Q: What chemical problem does this site pose?

A: The target, a Clostridia protein with a ribosomal protein eL8/eL30/eS12/Gadd45 domain, presents a greasy strand edge beside helices rich in lysine and glutamate. A binder must satisfy exposed backbone and cover nonpolar surface while accommodating both kinds of charge. All structures and binding effects here come from computation, not measurement.

Q: The target sequence is: MNNKDKVLSMLGFAQKAGKLVSGESAVKAVYKKGQIYLLILADDFGENRKKFWSHIAAEDNIPVIVVSSKKELGVAVGLSPRALLGITDKQMAIAIEKYMQ

The starting minibinder, our first parent, is: DLLKKKLSRNLVLEQEINGEKIRIQIVKTSKGTYEMFIFKTKKGKKTSEFYNIDEKIVKEIIDYAEKNPDIKLRVLQ

Co-folded model of the target and the binder:
């Protein structure tokens, strides 16, 4: 199983466990509360939006990965296409990031 | 092994030369490639650039940063 498939599978688990928020509005709200431990950007998220989220995440020492398309991310979490996901559990974030190795 | 850990994490490189602040952020993709964001600030003016790069280039950037004391390299956890 390649890195993409491993991460997509873990995202489905995180969604079912209530450890994931999706969409820019929801991620922004939870981010302001200090509850985001990993950001996931879709490959086809706009470049300016990737720049924005990557820049603020780096200032707050929050890791960012780029995973698959908006469509595939939406399918992985049982929703319509999603450009941005936030992981709200530290151990889940660590586990997901390890699959990117 | 230390290189493997750096290649698997977000990298942030920061440098200031002649009043220009440069930050380079490198993010890993699920395809095994990387996205590089370059942010420059000089006299309040901000610009940014975006590149897709491969692991070979990331290794070269890491090597260069580690040999240059003016570049601050940090690895995001």
């Amino acid at each position: 199983m390649n890195n993409k498939d491993k991460v997509l599978s873990m995202l489905g688990f995180a969604q079912k466990a209530g450890k994931l928020v999706s969409g820019e509005s929801a991620v922004k709200a939870v981010y302001k509360k200090g509850q985001i431990y990993l950001l996931i950007l879709a490959d086809d998220f706009g470049e300016n939006r990737k720049k924005f989220w990557s820049h603020i995440a780096a200032e707050d020492n929050i890791p960012v990965i780029v995973v698959s398309s908006k469509k595939e991310l939406g399918v992985a979490v049982g929703l319509s296409p999603r450009a941005l996901l936030g992981i709200t559990d530290k151990q889940m974030a660590i586990a997901i990031e390890k699959y990117m190795q | 092994d230390l290189l493997k850990k750096k290649l698997s994490r977000n990298l942030v490189l920061e440098q200031e030369i002649n009043g220009e602040k440069i930050r380079i952020q490198i993010v890993k993709t699920s395809k095994g490639t990387y996205e590089m964001f370059i942010f420059k600030t000089k006299k309040g003016k901000k610009t940014s650039e975006f590149y897709n790069i491969d692991e070979k280039i990331v290794k070269e950037i890491i090597d260069y940063a580690e040999k240059n004391p003016d570049i601050k390299l940090r690895v995001l956890q």

What does V12N+L76F do to the binder?

A: It is predicted to bind far worse, with no reliable placement. In the parent, V12 grazes target A58, and L76 rests against target A58 and N61. Added polarity, added bulk or both could be responsible.

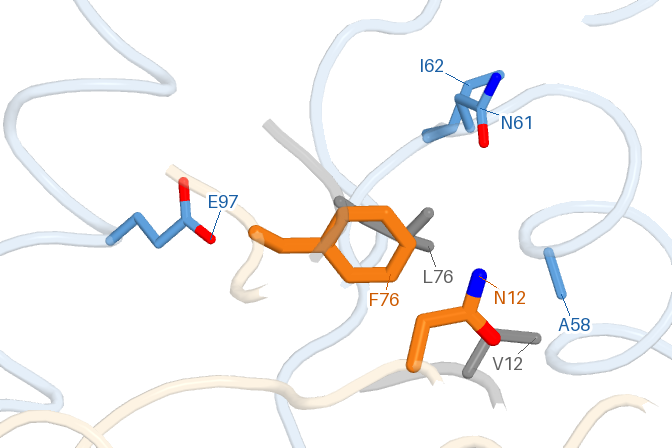
V12N+L76F near target A58, N61 and I62, with old side chains gray, new ones orange and target residues blue. The close-ups each come from a single predicted structure, whose polar contacts are dashed; the discussion ignores those that don't recur across predictions.

Q: And S30K alone?

A: This variant is predicted to bind much worse and cannot be docked with confidence. S30 nestles against target K4, V67 and M100, hydrogen-bonding to the backbone of V66 and S68. A long, charged lysine probably does not fit there.

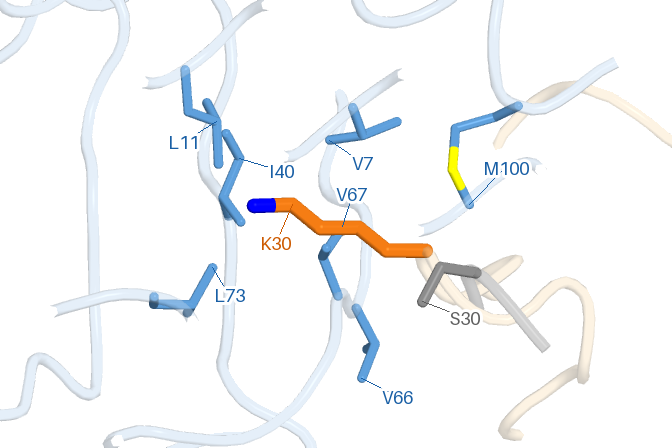
S30K overlaid on the parent's pose, near target V66, V67 and M100.

Q: What about R9K+Q77F?

A: Far worse binding is predicted, and the pose is uncertain. R9 forms a salt bridge with target E97, while Q77 skims target P63, K90 and E97. Lysine keeps the charge but shortens the reach, and phenylalanine adds a ring; their effects cannot be separated.

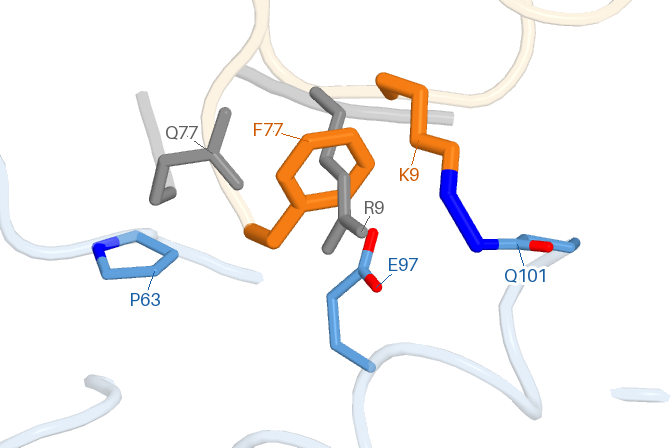
R9K+Q77F beside target P63, E97 and Q101.

Q: How does R23D+L76Q fare?

A: It is predicted to bind far worse, without a dependable pose. Aspartate puts a like charge where R23 pairs with target E59, and glutamine makes the contact with target A58 and N61 more polar. Either could hurt.

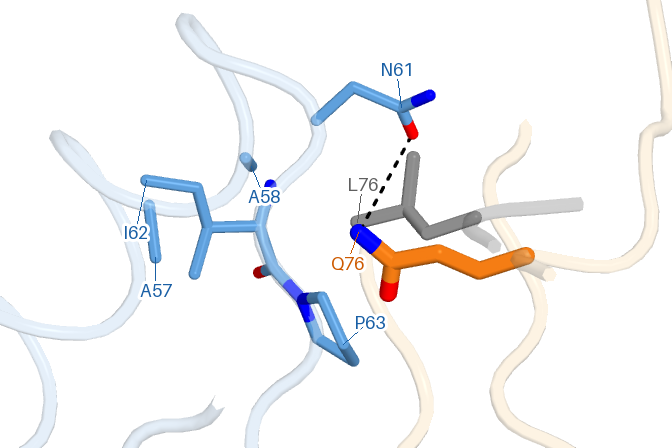
L76Q near target A58, N61 and I62.

Q: What happens with N10W+S30W?

A: The variant is predicted to bind much worse, and no convincing complex emerges. N10 lies against target P63 and V64 and hydrogen-bonds to the V64 backbone. Tryptophans replacing it and the closely enclosed S30 plausibly crowd the strand edge.

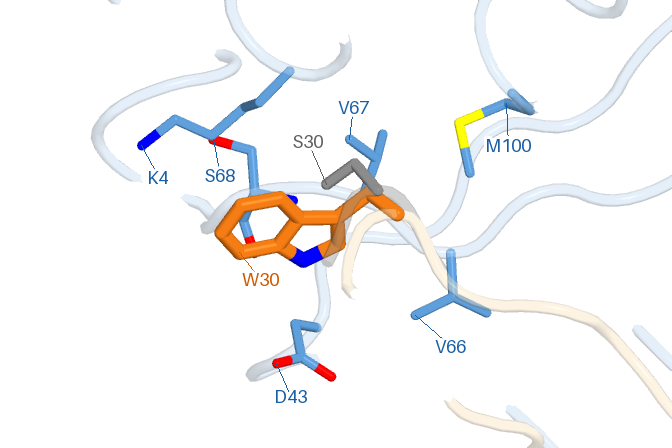
S30W among target K4, V67, S68 and M100.

Q: And F37H+E49Q?

A: Predicted binding is far worse. F37 covers target K50, K51 and S54, whereas histidine offers only a hydrogen bond to S54. Position 49 loses its faint contact with target K51, and the salt bridge from binder R23 to target E59 disappears. Lost nonpolar cover may matter, though neither substitution is isolated.

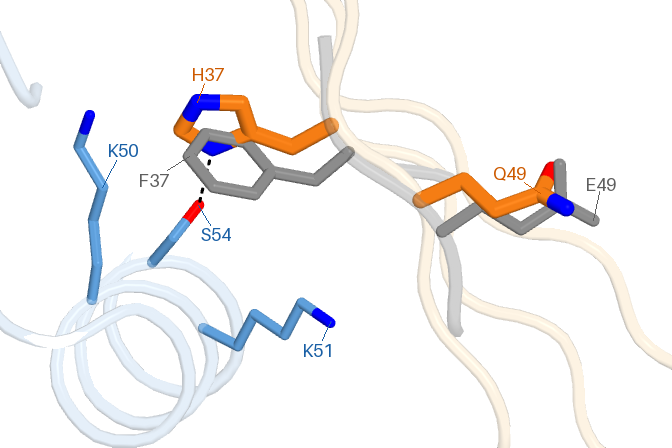
F37H+E49Q facing target K50, K51 and S54.

Q: What does Q25N do?

A: It is predicted to bind better and becomes the parent. Asparagine keeps glutamine's hydrogen bond to the backbone of target S54 and adds one to its side chain, while giving up contact with target A58. The shorter amide seems to suit this gap.

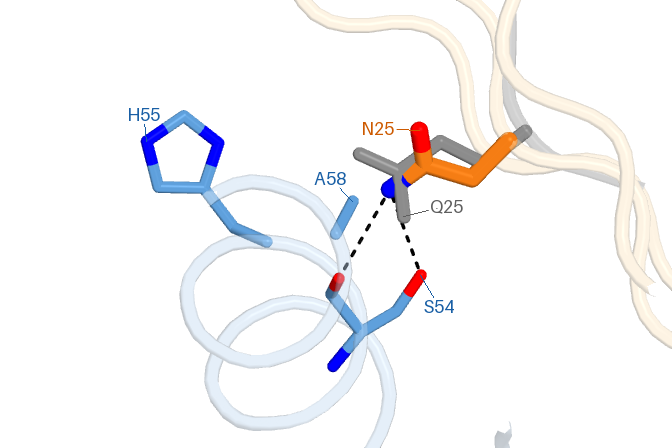
Q25N beside target S54, H55 and A58.

Q: What about V12D+S48E?

A: Much worse binding is predicted. Position 12 still only brushes target A58. Glutamate touches target K51 but loses serine's hydrogen bonds to it, and binder N25 lets go of the target S54 backbone. A nearby opposite charge does not guarantee a salt bridge.

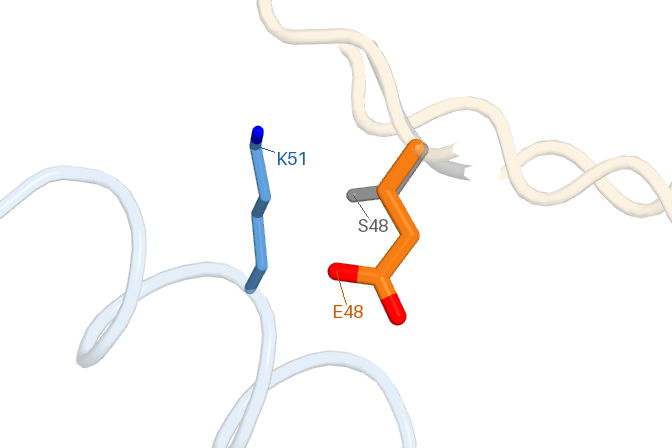
S48E next to target K51.

Q: And F39K+Q77W?

A: This pair is predicted to bind far worse. F39 lies across target K51 and H55, but neither new residue holds a lasting contact, and binder S48 loses its hydrogen bonds to target K51. Lysine beside lysine may repel, though the tryptophan could also contribute.

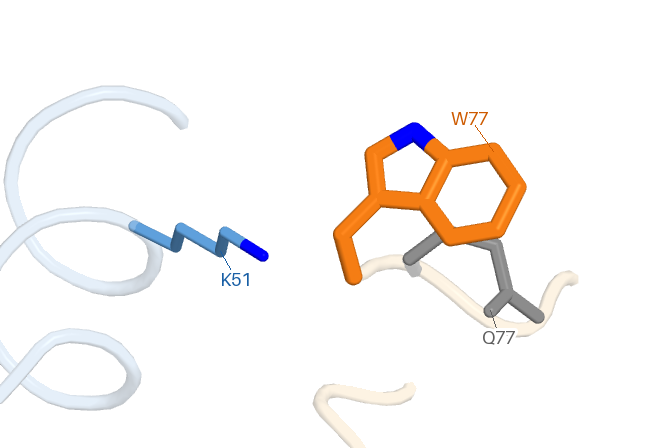
Q77W, with the parent overlaid on the new pose and target K51 drawn.

Q: How does N10M+F37A turn out?

A: It is predicted to bind far worse, with no trustworthy placement. Methionine cannot reproduce the amide's hydrogen bond to the target V64 backbone, and alanine removes the ring covering target K50, K51 and S54. Either loss might suffice.

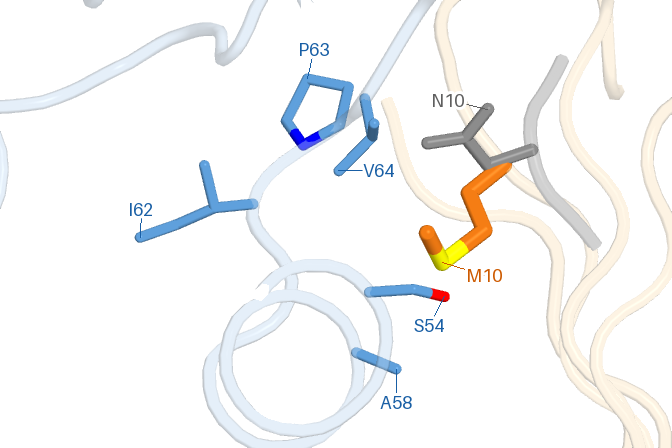
N10M overlaid on the parent's pose, near target P63 and V64.

Q: What about F50M+L76P?

A: This variant is predicted to bind better, so both substitutions carry forward. Methionine keeps the contact with target E47 and adds K50. Proline extends the parent's contact with target N61 to I62 and P63, although binder S48 loses a hydrogen bond to target K51. A flexible chain and a compact ring may each fit more closely, but the credit cannot be divided.

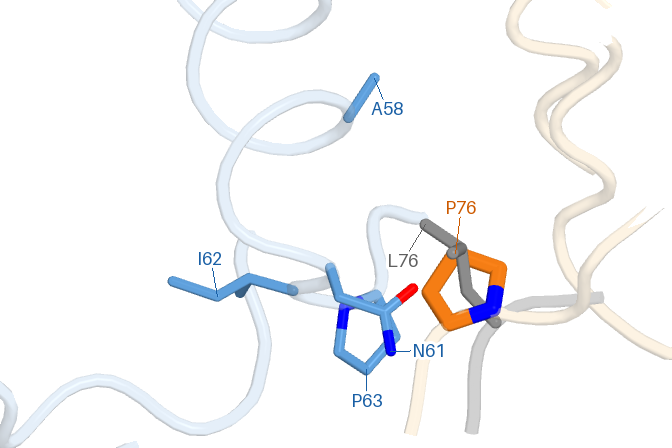
L76P against target N61, I62 and P63.

Q: And K28E+F39A?

A: The prediction is that it binds worse. Glutamate retains the backbone pairing with target V66 but lacks lysine's hydrogen bond to the target M100 backbone. Alanine touches only target H55, whereas F39 also reaches K51 and S54. Salt bridges to target E97 and D43 vanish too.

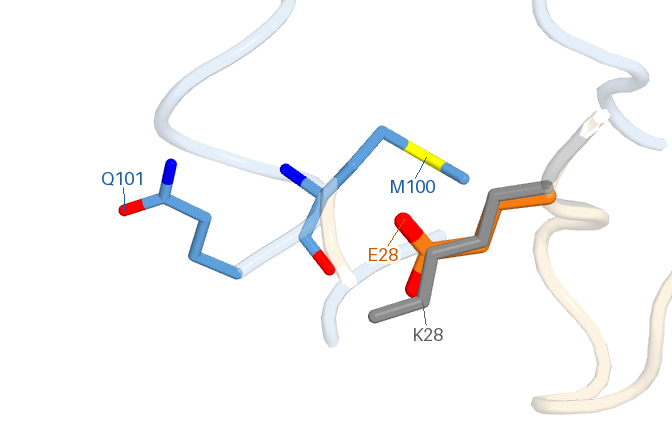
K28E near target M100 and Q101.

Q: What does V27A+E49H do?

A: Better binding is predicted, making this the parent. Alanine keeps the contact with target V64 but drops I65, and position 49 still scarcely reaches target K51. Elsewhere, binder R9 settles against target E97, and the N10 backbone hydrogen-bonds to it. The local contacts do not explain the gain.

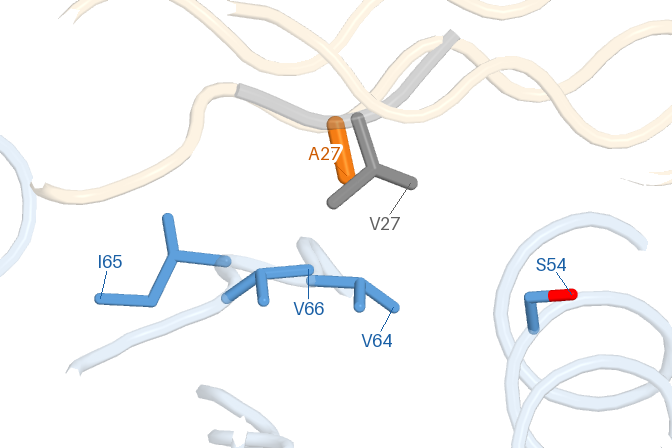
V27A beside target V64, I65 and V66.

Q: And S48K+P76F?

A: It is predicted to bind far worse and finds no credible pose. Lysine brings positive charge to where S48 meets target K51, and phenylalanine replaces the proline fitted against target N61, I62 and P63. Repulsion and crowding are both plausible.

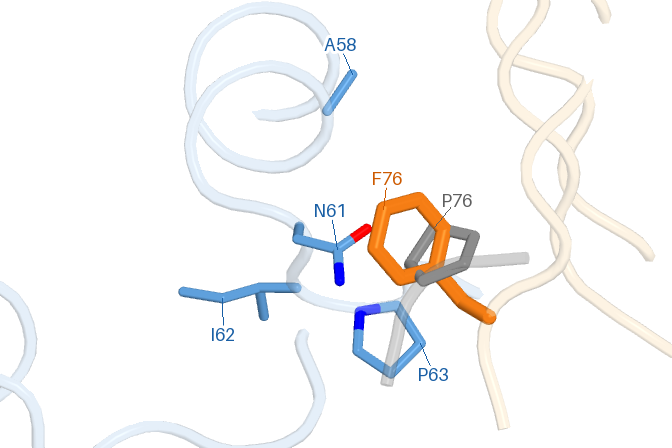
P76F overlaid on the parent's pose, near target N61, I62 and P63.

Q: What happens with N25L+E35Q?

A: Predicted binding becomes much worse. Leucine touches target S54, A58 and V64 but forfeits the hydrogen bond to the S54 backbone. Glutamine relieves a like-charge approach to target D43 and hydrogen-bonds to D43 and K50, yet gives up the K50 salt bridge. The new contacts apparently do not repay the losses.

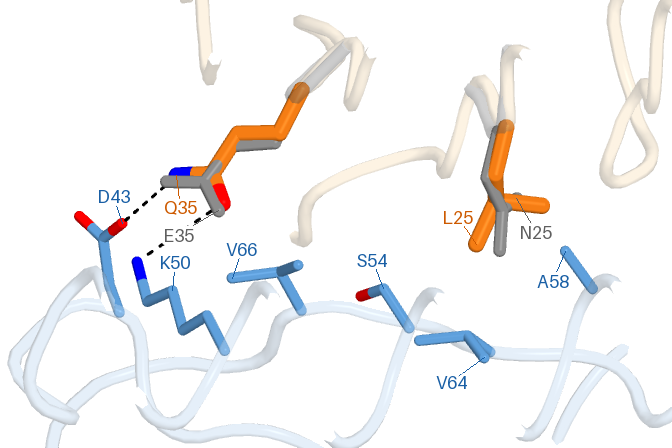
N25L+E35Q among target D43, K50, S54, A58 and V64.

Q: What about R9E+K28R?

A: This variant is predicted to bind worse. R28 preserves lysine's contacts and adds target Q101, but E9 loses the salt bridge to target E97, and binder N10 loosens its hold. Charge reversal is the likelier cause, though it is not tested alone.

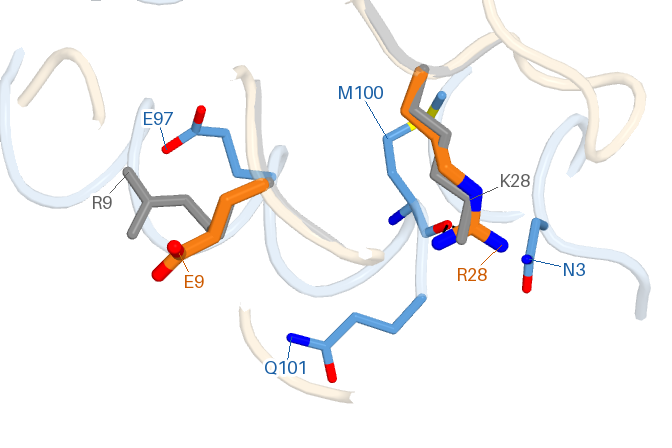
R9E+K28R near target E97, M100 and Q101.

Q: And M50I?

A: It is predicted to bind about as well, so the parent stays. Isoleucine keeps the contacts with target E47 and K50 and adds K51. Either nonpolar chain seems adequate against the carbon stems of these charged residues.

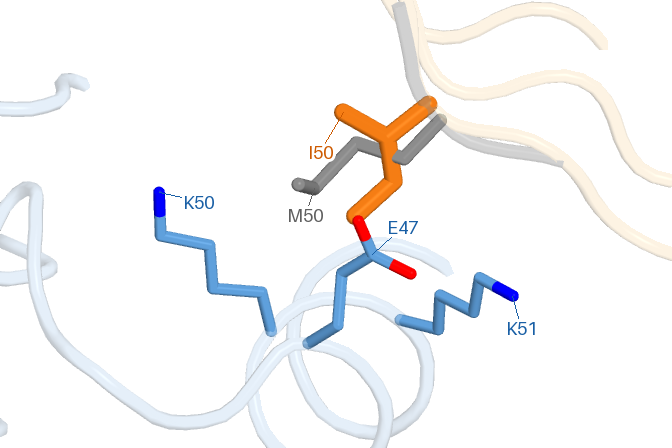
M50I facing target E47, K50 and K51.

Q: How does N25A+F37L fare?

A: Far worse binding is predicted, with the placement left uncertain. Alanine cannot make the side-chain hydrogen bond to the target S54 backbone, and leucine offers less flat surface to target K50, K51 and S54. Both may contribute.

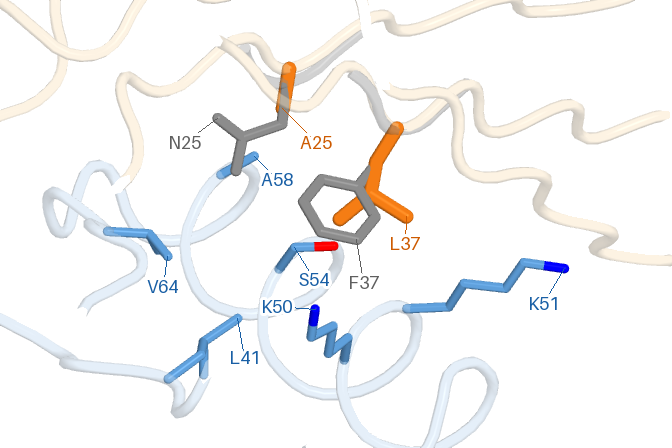
N25A+F37L overlaid on the parent's pose, near target K50, K51, S54 and A58.

Q: Which design is best overall?

A: The one carrying Q25N+V27A+E49H+F50M+L76P is predicted to bind far better than the start, with a confidently modelled interface.

Its sequence is: DLLKKKLSRNLVLEQEINGEKIRINIAKTSKGTYEMFIFKTKKGKKTSHMYNIDEKIVKEIIDYAEKNPDIKLRVPQ

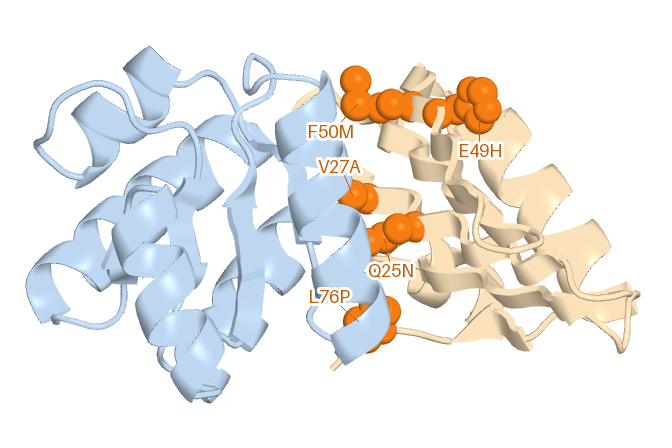
The final complex, with the target pale blue, the binder pale orange and changed side chains as orange spheres.

Q: What does this target want from a binder?

A: The predictions favor backbone pairing of binder K28 and S30 with target V66, a small residue at 30, and short amides at 10 and 25 reaching the backbone of target V64 and S54. They favor phenylalanines at binder 37 and 39 over the target's K50 to H55 stretch, with serine at 48 and methionine or isoleucine at 50. Binder R9, K31 and E35 supply opposite charges for target E97, D43 and K50. The best design also has alanine at 27 and proline at 76, against target V64 and the N61 to P63 loop.

They disfavor lysine at binder 30 and, less certainly because these substitutions come in pairs, bulk at 10, 76 or 77, charge reversal at 9 or 23, and loss of the amide at 25 or the phenylalanines at 37 and 39.